A protein surface that mixes charged and nonpolar groups asks two things of a binder: to cover its aromatic and aliphatic side chains closely, and to supply partners for the polar groups that lose water in the process. This site on a PPOX class probable F420-dependent enzyme posed both problems to a 72-residue helical minibinder. None of the designs was made or assayed, and all structures and binding effects were computed.

Target sequence: MAAIPEAFHDLFEKRTFAHVATLMGDDTPQVTPVWVDYDSDRDRLLLNTVRGRLKERNLQRNPKVGVSMTDPEDPYRFLSVRGEVDAMVEDGAVDHIDELARRYMDVDEYPNKENEEGARVIVEIRPDHVATS

Starting binder sequence: SEELKRTIEELRRLYRRAKAGAEDDDKDQLDAADQAIWMLESKEKGRGAKEVPDSSLAALARSILEDLIAKQ

In silico complex, binder last:
């Protein structure tokens, strides 16, 4: 089991930017900046996206995923995870993106959700390999 | 500041232009740019975390948006 070390749980309490790597149909990596969360009781990294987005389609086809992040307060402190998506959950996903918006943007709700052409979804990532500085 | 306000206005113009020509596969990048601009707007109002520099958010948004516009 590759649990995220307790010493790095603080990264999920502040405005840490992560980069998520997913695989295109031709196995080319696609990497995008994302907001990130962590469920410590279940040891799952959480992303929030919309059904139909490129990263969501890539992960439906191939659940292999990489996530890298550095501490915004100390650029030499990092957390990197390789793992697999083992759940995509729509229940609670709207509340979850609102909570992320409160942390990252200081707003009560994520803006312009009515303009999205798919349901919000929480992507749950099981960490298989963890690297830290 | 007036410099930050002008930067936000320019980025919002780029965002609207990039969005108008965007394809479905561009939406993840558009979301990232939009989120960076929203964080700048929060900082312009005196909120937002100081640990993320304004120049980093602006550079991220601009790079994404200019790339999207260039391929249109």
């Amino acid at each position: 089991m590759a649990a995220i070390p307790e010493a790095f749980h603080d990264l999920f309490e502040k405005r840490t930017f992560a980069h998520v790597a997913t695989l295109m149909g031709d196995d080319t990596p696609q990497v995008t900046p994302v907001w990130v969360d962590y469920d410590s009781d279940r040891d799952r990294l959480l992303l929030n996206t919309v059904r139909g987005r490129l990263k969501e389609r890539n992960l439906q086809r191939n659940p292999k995923v990489g996530v890298s992040m550095t501490d915004p307060e100390d650029p030499y402190r990092f957390l990197s995870v390789r793992g697999e998506v083992d759940a995509m959950v729509e229940d609670g996903a709207v509340d979850h993106i609102d909570e992320l918006a409160r942390r990252y943007m200081d707003v009560d709700e994520y803006p312009n959700k009515e303009n999205e052409e798919g349901a919000r979804v929480i992507v749950e990532i099981r960490p298989d390999h963890v690297a830290t500085s | 500041s007036e410099e930050l306000k002008r930067t936000i206005e320019e980025l919002r113009r780029l965002y609207r232009r990039a969005k108008a020509g965007a394809e479905d596969d561009d939406k993840d990048q558009l979301d990232a740019a939009d989120q960076a601009i929203w964080m700048l707007e929060s900082k312009e109002k005196g909120r937002g975390a100081k640990e993320v520099p304004d120049s980093s958010l602006a550079a991220l948004a601009r790079s994404i948006l200019e790339d999207l516009i260039a391929k249109q």

The binder met the target mainly through its second helix. At one end, binder residues D25, K27, D28 and D31 formed salt bridges with target R57, E117, K55 and R53, respectively. Further along, binder A32, Q35, W38 and M39 covered a largely nonpolar surface that included target F17, P33, W35, M105 and P111. The loop after this helix reached target R15, P72, E73 and D106. Each trial was compared with the working design, the best obtained up to that point.

In the first trial, A49Y appeared strongly detrimental to predicted binding. The alanine had rested against target R15 from the binder's loop, whereas the tyrosine variant could not be placed reliably on the target. A phenol ring may have been too large for a space that suited a methyl group.

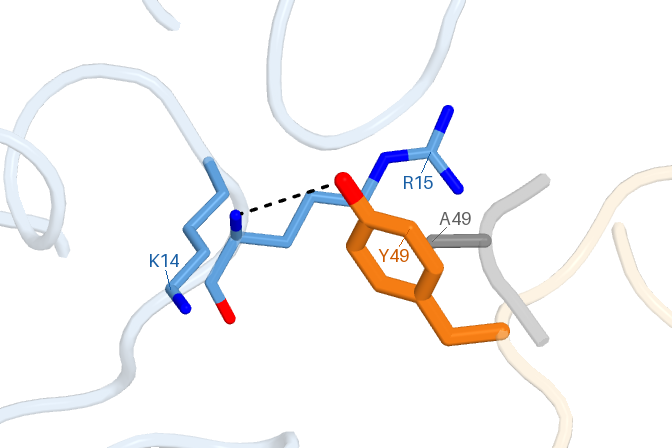
Binder replacement A49Y, with the old side chain in gray, the new one in orange, and target K14 and R15 in blue. In every panel, a dashed line is a polar contact in that particular model; the discussion ignores those that don't recur across predictions.

The Q35K variant was predicted to bind the target better and became the working design. In the middle of helix 2, glutamine had touched target W35 and hydrogen-bonded to target Y110. Lysine lay against both rings, while binder D31 gained a hydrogen bond to Y110 and binder M39 reached W35. The methylene chain of lysine can cover aromatic surface, which may have outweighed the cost of bringing its charge near target R120.

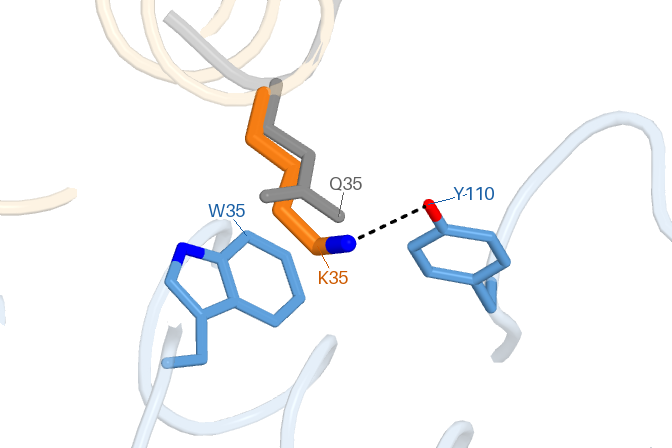
Binder replacement Q35K beside target W35 and Y110.

Variant M39W was classed as sharply affinity-lowering in the prediction. The helix 2 methionine had fitted among target F17, W35 and Y104, and with tryptophan no dependable binding geometry emerged. A flexible thioether chain can follow the contours of surrounding rings in a way that the rigid indole probably could not.

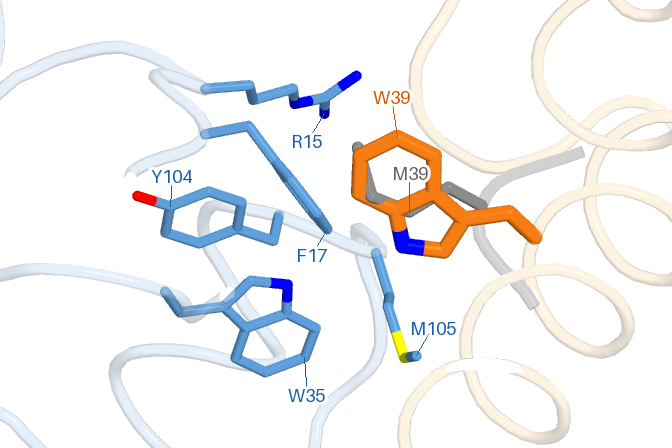
Binder replacement M39W among target R15, F17, W35, Y104 and M105.

Introducing E51Q was expected to leave binding about the same, and it was not adopted. The loop glutamate had made both a salt bridge to target R15 and a hydrogen bond to its backbone. Glutamine kept the backbone bond and the contact with target E73, while exchanging target P72 for K14. The charge therefore seemed dispensable.

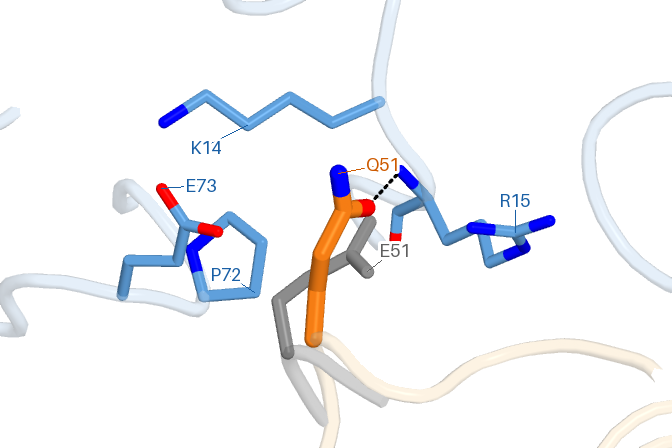
Binder replacement E51Q near target K14, R15, P72 and E73.

Following K35M, the modelled complex showed greatly impaired binding. Methionine removed the like-charge encounter with target R120, but it touched only target W35, and the packing against target Y110 was lost. So were the hydrogen bond from binder D31 to Y110 and the contact of binder M39 with W35. Hydrophobic character alone was evidently insufficient at this position.

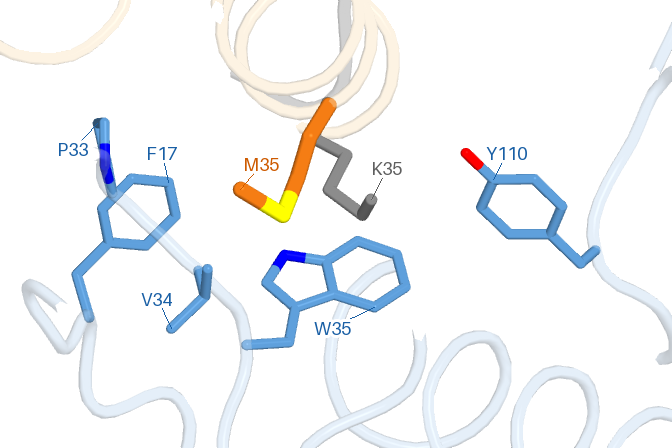
Binder replacement K35M with target F17, P33, W35 and Y110.

The pair D28N/E51R appeared severely detrimental to computed binding, yielding no credible bound arrangement. Binder D28 had engaged target K55 through both a salt bridge and a backbone hydrogen bond, and asparagine removed its charge. In the loop, arginine put a positive group where glutamate had paired with target R15. Either replacement, or both, could have been responsible.

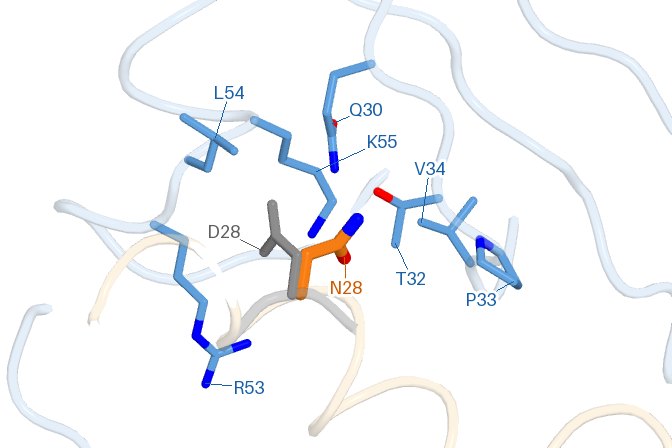
Binder replacement D28N, with the variant laid onto the earlier design's pose, near target T32, R53, L54 and K55.

The K27W variant was predicted to bind far worse. Near the start of helix 2, lysine had formed a salt bridge with target E117, whereas the tryptophan variant had no well-defined position on the target. The bulk of an indole in these polar surroundings may have mattered more than the missing ion pair.

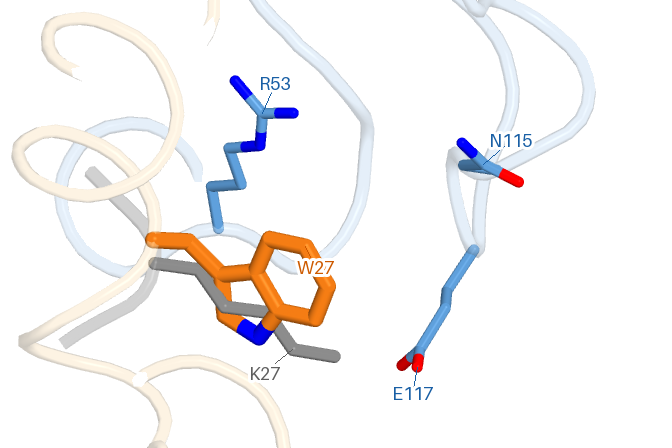
Binder replacement K27W near target R53, N115 and E117.

Variant D24E/W38M was classed as strongly affinity-enhancing in the prediction, and both helix 2 replacements entered the working design. Glutamate remained near the like charge of target E117, as aspartate had been, and methionine met the same target residues as tryptophan: M105, Y110 and P111. The contacts thus did not explain the gain. The slimmer, more flexible methionine may have fitted that surface better, but this trial did not separate the two replacements.

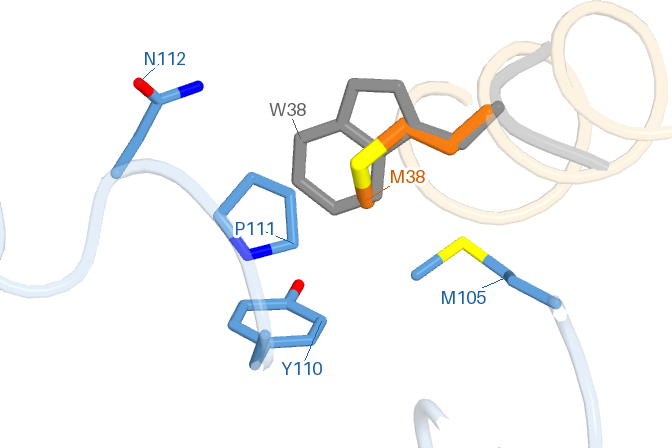
Binder replacement W38M with target M105, Y110, P111 and N112.

Introducing K35L/L60I left predicted binding essentially intact, and the working design stayed as it was. Leucine at binder position 35 still covered target W35 and Y110, although the hydrogen bonds to Y110 from binder K35 and D31 disappeared. On helix 3, L60 had contacted target F17 and P33, while isoleucine only grazed P33. Set beside the methionine result, this suggested that covering both rings mattered more at position 35 than charge, with the caution that leucine was not tried alone.

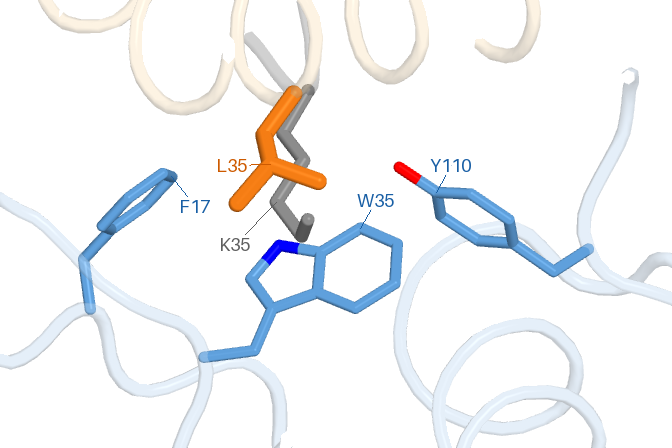
Binder replacement K35L beside target F17, W35 and Y110.

Following Q29Y/S42M, the computed complex showed little change in binding, and neither helix 2 replacement was kept. Tyrosine settled against target T32, which glutamine had scarcely reached. Methionine gave up the serine's hydrogen bond to the backbone of target M105 but extended its packing to target V107, and binder R47 gained a salt bridge and a backbone hydrogen bond with target D106. The added contacts may only have offset what was lost.

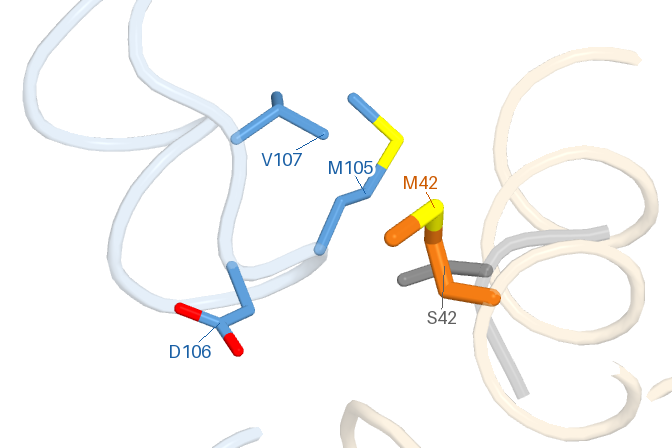
Binder replacement S42M with target M105, D106 and V107.

The pair R17E/A49P appeared detrimental to predicted binding. Binder position 17, on helix 1, had no lasting contact with the target in either form, and proline touched target R15 as alanine had. The contacts offered no explanation. Proline could have restricted the loop, or the charge reversal could have acted within the binder.

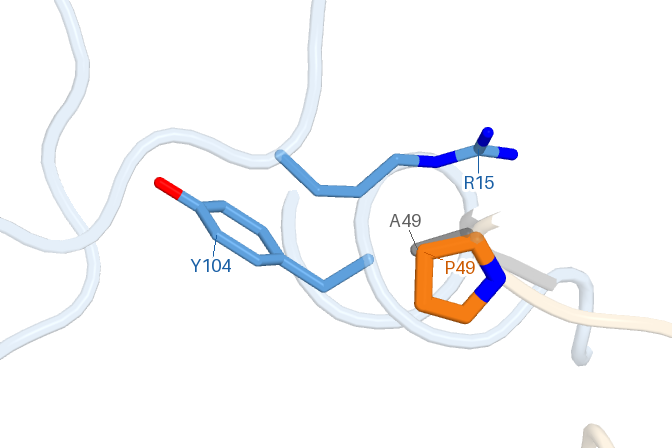
Binder replacement A49P near target R15 and Y104.

The D28E variant was expected to bind much more weakly. Glutamate kept the salt bridge and backbone hydrogen bond with target K55, and even added a bond to the backbone of target L54. Its packing shifted, however, from target R53 and K55 to T32, L54 and K55. Since the charge was conserved, the likely difficulty was length: one extra methylene may have allowed these bonds only in a strained geometry.

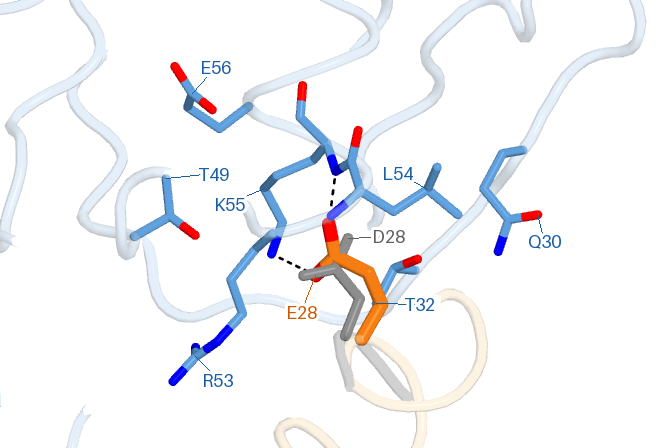
Binder replacement D28E among target T32, R53, L54 and K55.

Variant L60F was rated as markedly lowering the computed affinity. From helix 3, phenylalanine reached the same target residues as leucine, F17 and P33, and binder M39 gained a contact with target R15. No missing interaction accounted for the decline, although a larger, flat side chain may have crowded the interface.

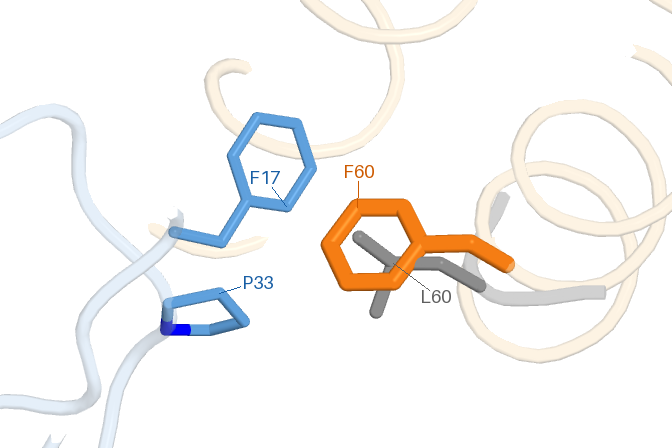
Binder replacement L60F beside target F17 and P33.

Introducing E51L was predicted to lower binding. Leucine lay against target K14 and E73, just as glutamine had in the earlier trial, but its side chain could not hydrogen-bond to the backbone of target R15. As both replacements lacked the salt bridge, the comparison pointed to that backbone bond as the useful interaction.

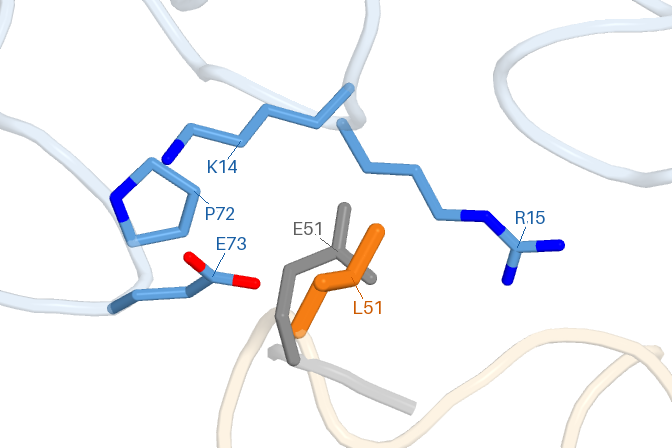
Binder replacement E51L near target K14, R15, P72 and E73.

Following E51P, the modelled complex showed impaired binding. Proline lost the interactions with target R15 and merely brushed target P72 and E73, while binder A49 also came away from R15. This again fitted a need for a hydrogen-bonding side chain, perhaps compounded by a change in loop shape.

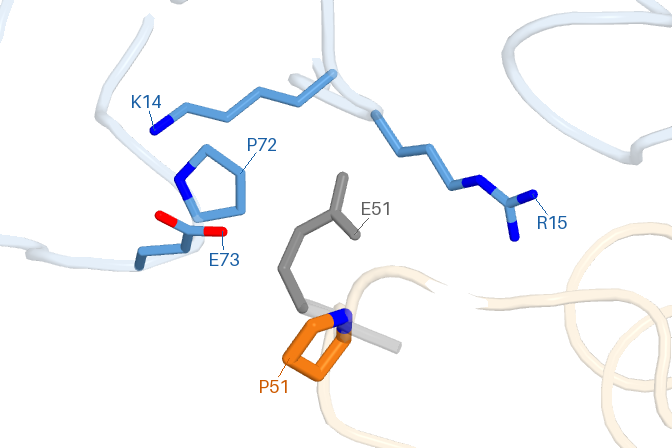
Binder replacement E51P with target K14, R15, P72 and E73.

The pair E24M/D25E, at the start of helix 2, appeared highly detrimental to predicted binding, and no trustworthy complex was obtained. Binder E24 had only sat near the like charge of target E117, whereas D25 had lain against target L54 and paired with target R57. Lengthening that acid could have upset the fit, but a contribution from the methionine could not be excluded.

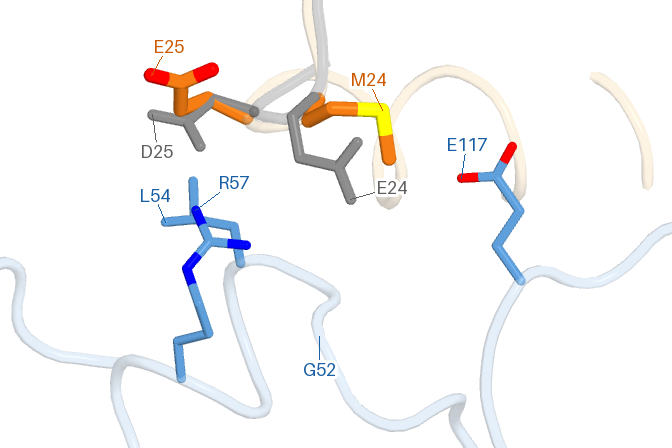
Binder replacements E24M/D25E, with the variant laid onto the earlier design's pose, near target G52, L54, R57 and E117.

The A32S/M38F variant was computed to bind less well. Serine kept the alanine's contact with target P33 and added a hydrogen bond to its backbone, while phenylalanine retained the methionine's partners, target M105, Y110 and P111. These contacts did not reveal the cause. Burying a hydroxyl carries a desolvation cost, and a rigid ring adapts less readily than methionine, so either helix 2 replacement might have been unfavorable.

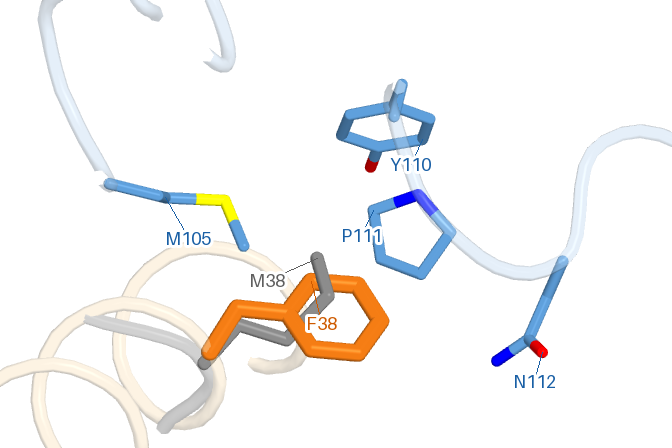
Binder replacement M38F beside target M105, Y110, P111 and N112.

Variant D28Y/S42I was classed as greatly reducing the predicted affinity, and its placement on the target was uncertain. Tyrosine put a bulky neutral ring where aspartate had engaged target K55, and isoleucine removed the hydroxyl that had bonded to the backbone of target M105. The result agreed with the sensitivity of binder position 28, though it could not be assigned to that position alone.

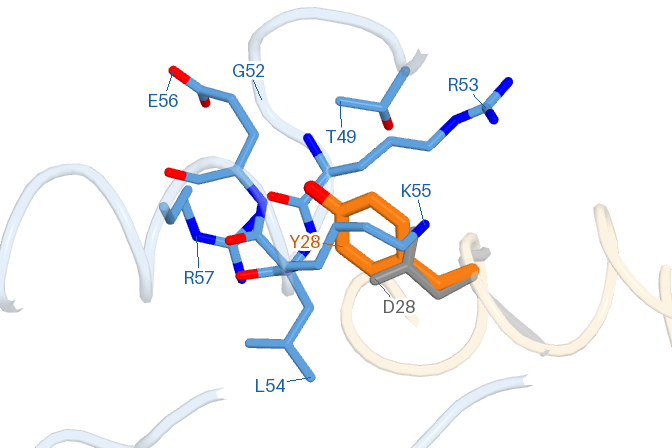
Binder replacement D28Y, with the variant laid onto the earlier design's pose, among target R53, L54, K55 and R57.

Introducing E24D/K27Q was expected to preserve binding at about the same level, and the working design was retained. Aspartate at binder position 24 made no persistent target contact, and glutamine at 27 traded the salt bridge to target E117 for packing against target R53. That ion pair thus seemed unnecessary in this combination. The tolerated return to aspartate also hinted that W38M had supplied the earlier gain, although the accompanying K27Q prevented a clean comparison.

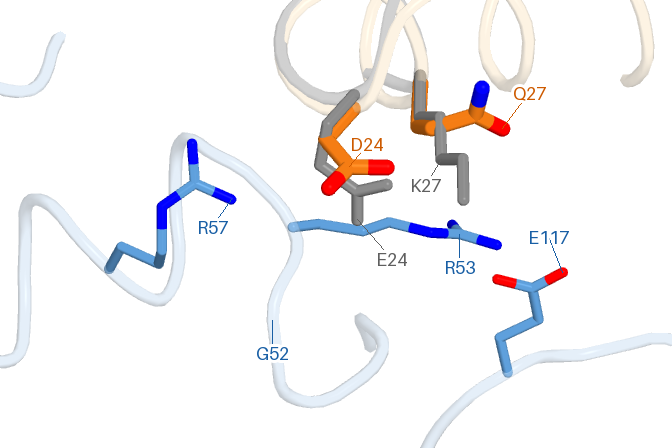
Binder replacements E24D/K27Q near target G52, R53, R57 and E117.

The best design in the series carried D24E/Q35K/W38M. It was predicted to bind far better than the starting design, and its interface was modelled with confidence.

Final binder sequence: SEELKRTIEELRRLYRRAKAGAEEDDKDQLDAADKAIMMLESKEKGRGAKEVPDSSLAALARSILEDLIAKQ

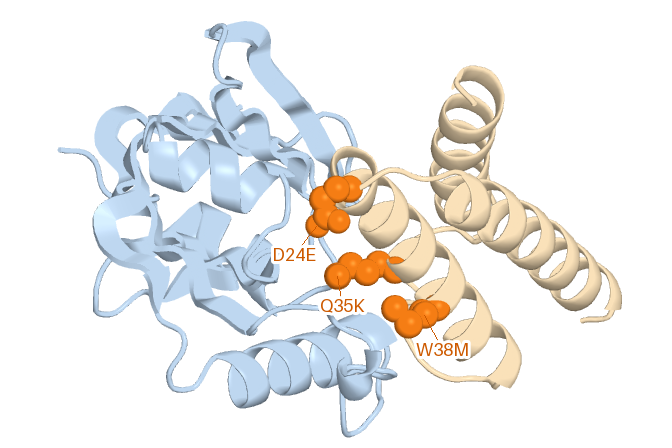
The whole final complex, with the target in pale blue, the binder in pale orange, and the side chains of D24E/Q35K/W38M as orange spheres.

The predictions favored a binder whose second helix presented short acids to the target's basic patch and adaptable side chains to its aromatic surface. Aspartate at binder position 28, facing target K55, was the clearest preference, since even glutamate fared much worse. Binder D25 and D31 completed the charge pairing with target R57 and R53, though neither was varied alone. Binder position 35 did best with a side chain covering both target W35 and Y110, as lysine did and as leucine did in a paired replacement. Methionine was favored at binder position 39, among target F17, W35 and Y104, and probably at 38, against target M105, Y110 and P111.

Around this core, the predictions favored leucine over phenylalanine at binder position 60, alanine at 49, and a glutamate or glutamine at 51 able to bond to the backbone of target R15. They argued against large aromatic residues at binder positions 27, 39, 49 and 60, methionine at 35, and nonpolar residues at 51. Side-chain size and reach appeared to be a better guide at this site than added contacts alone.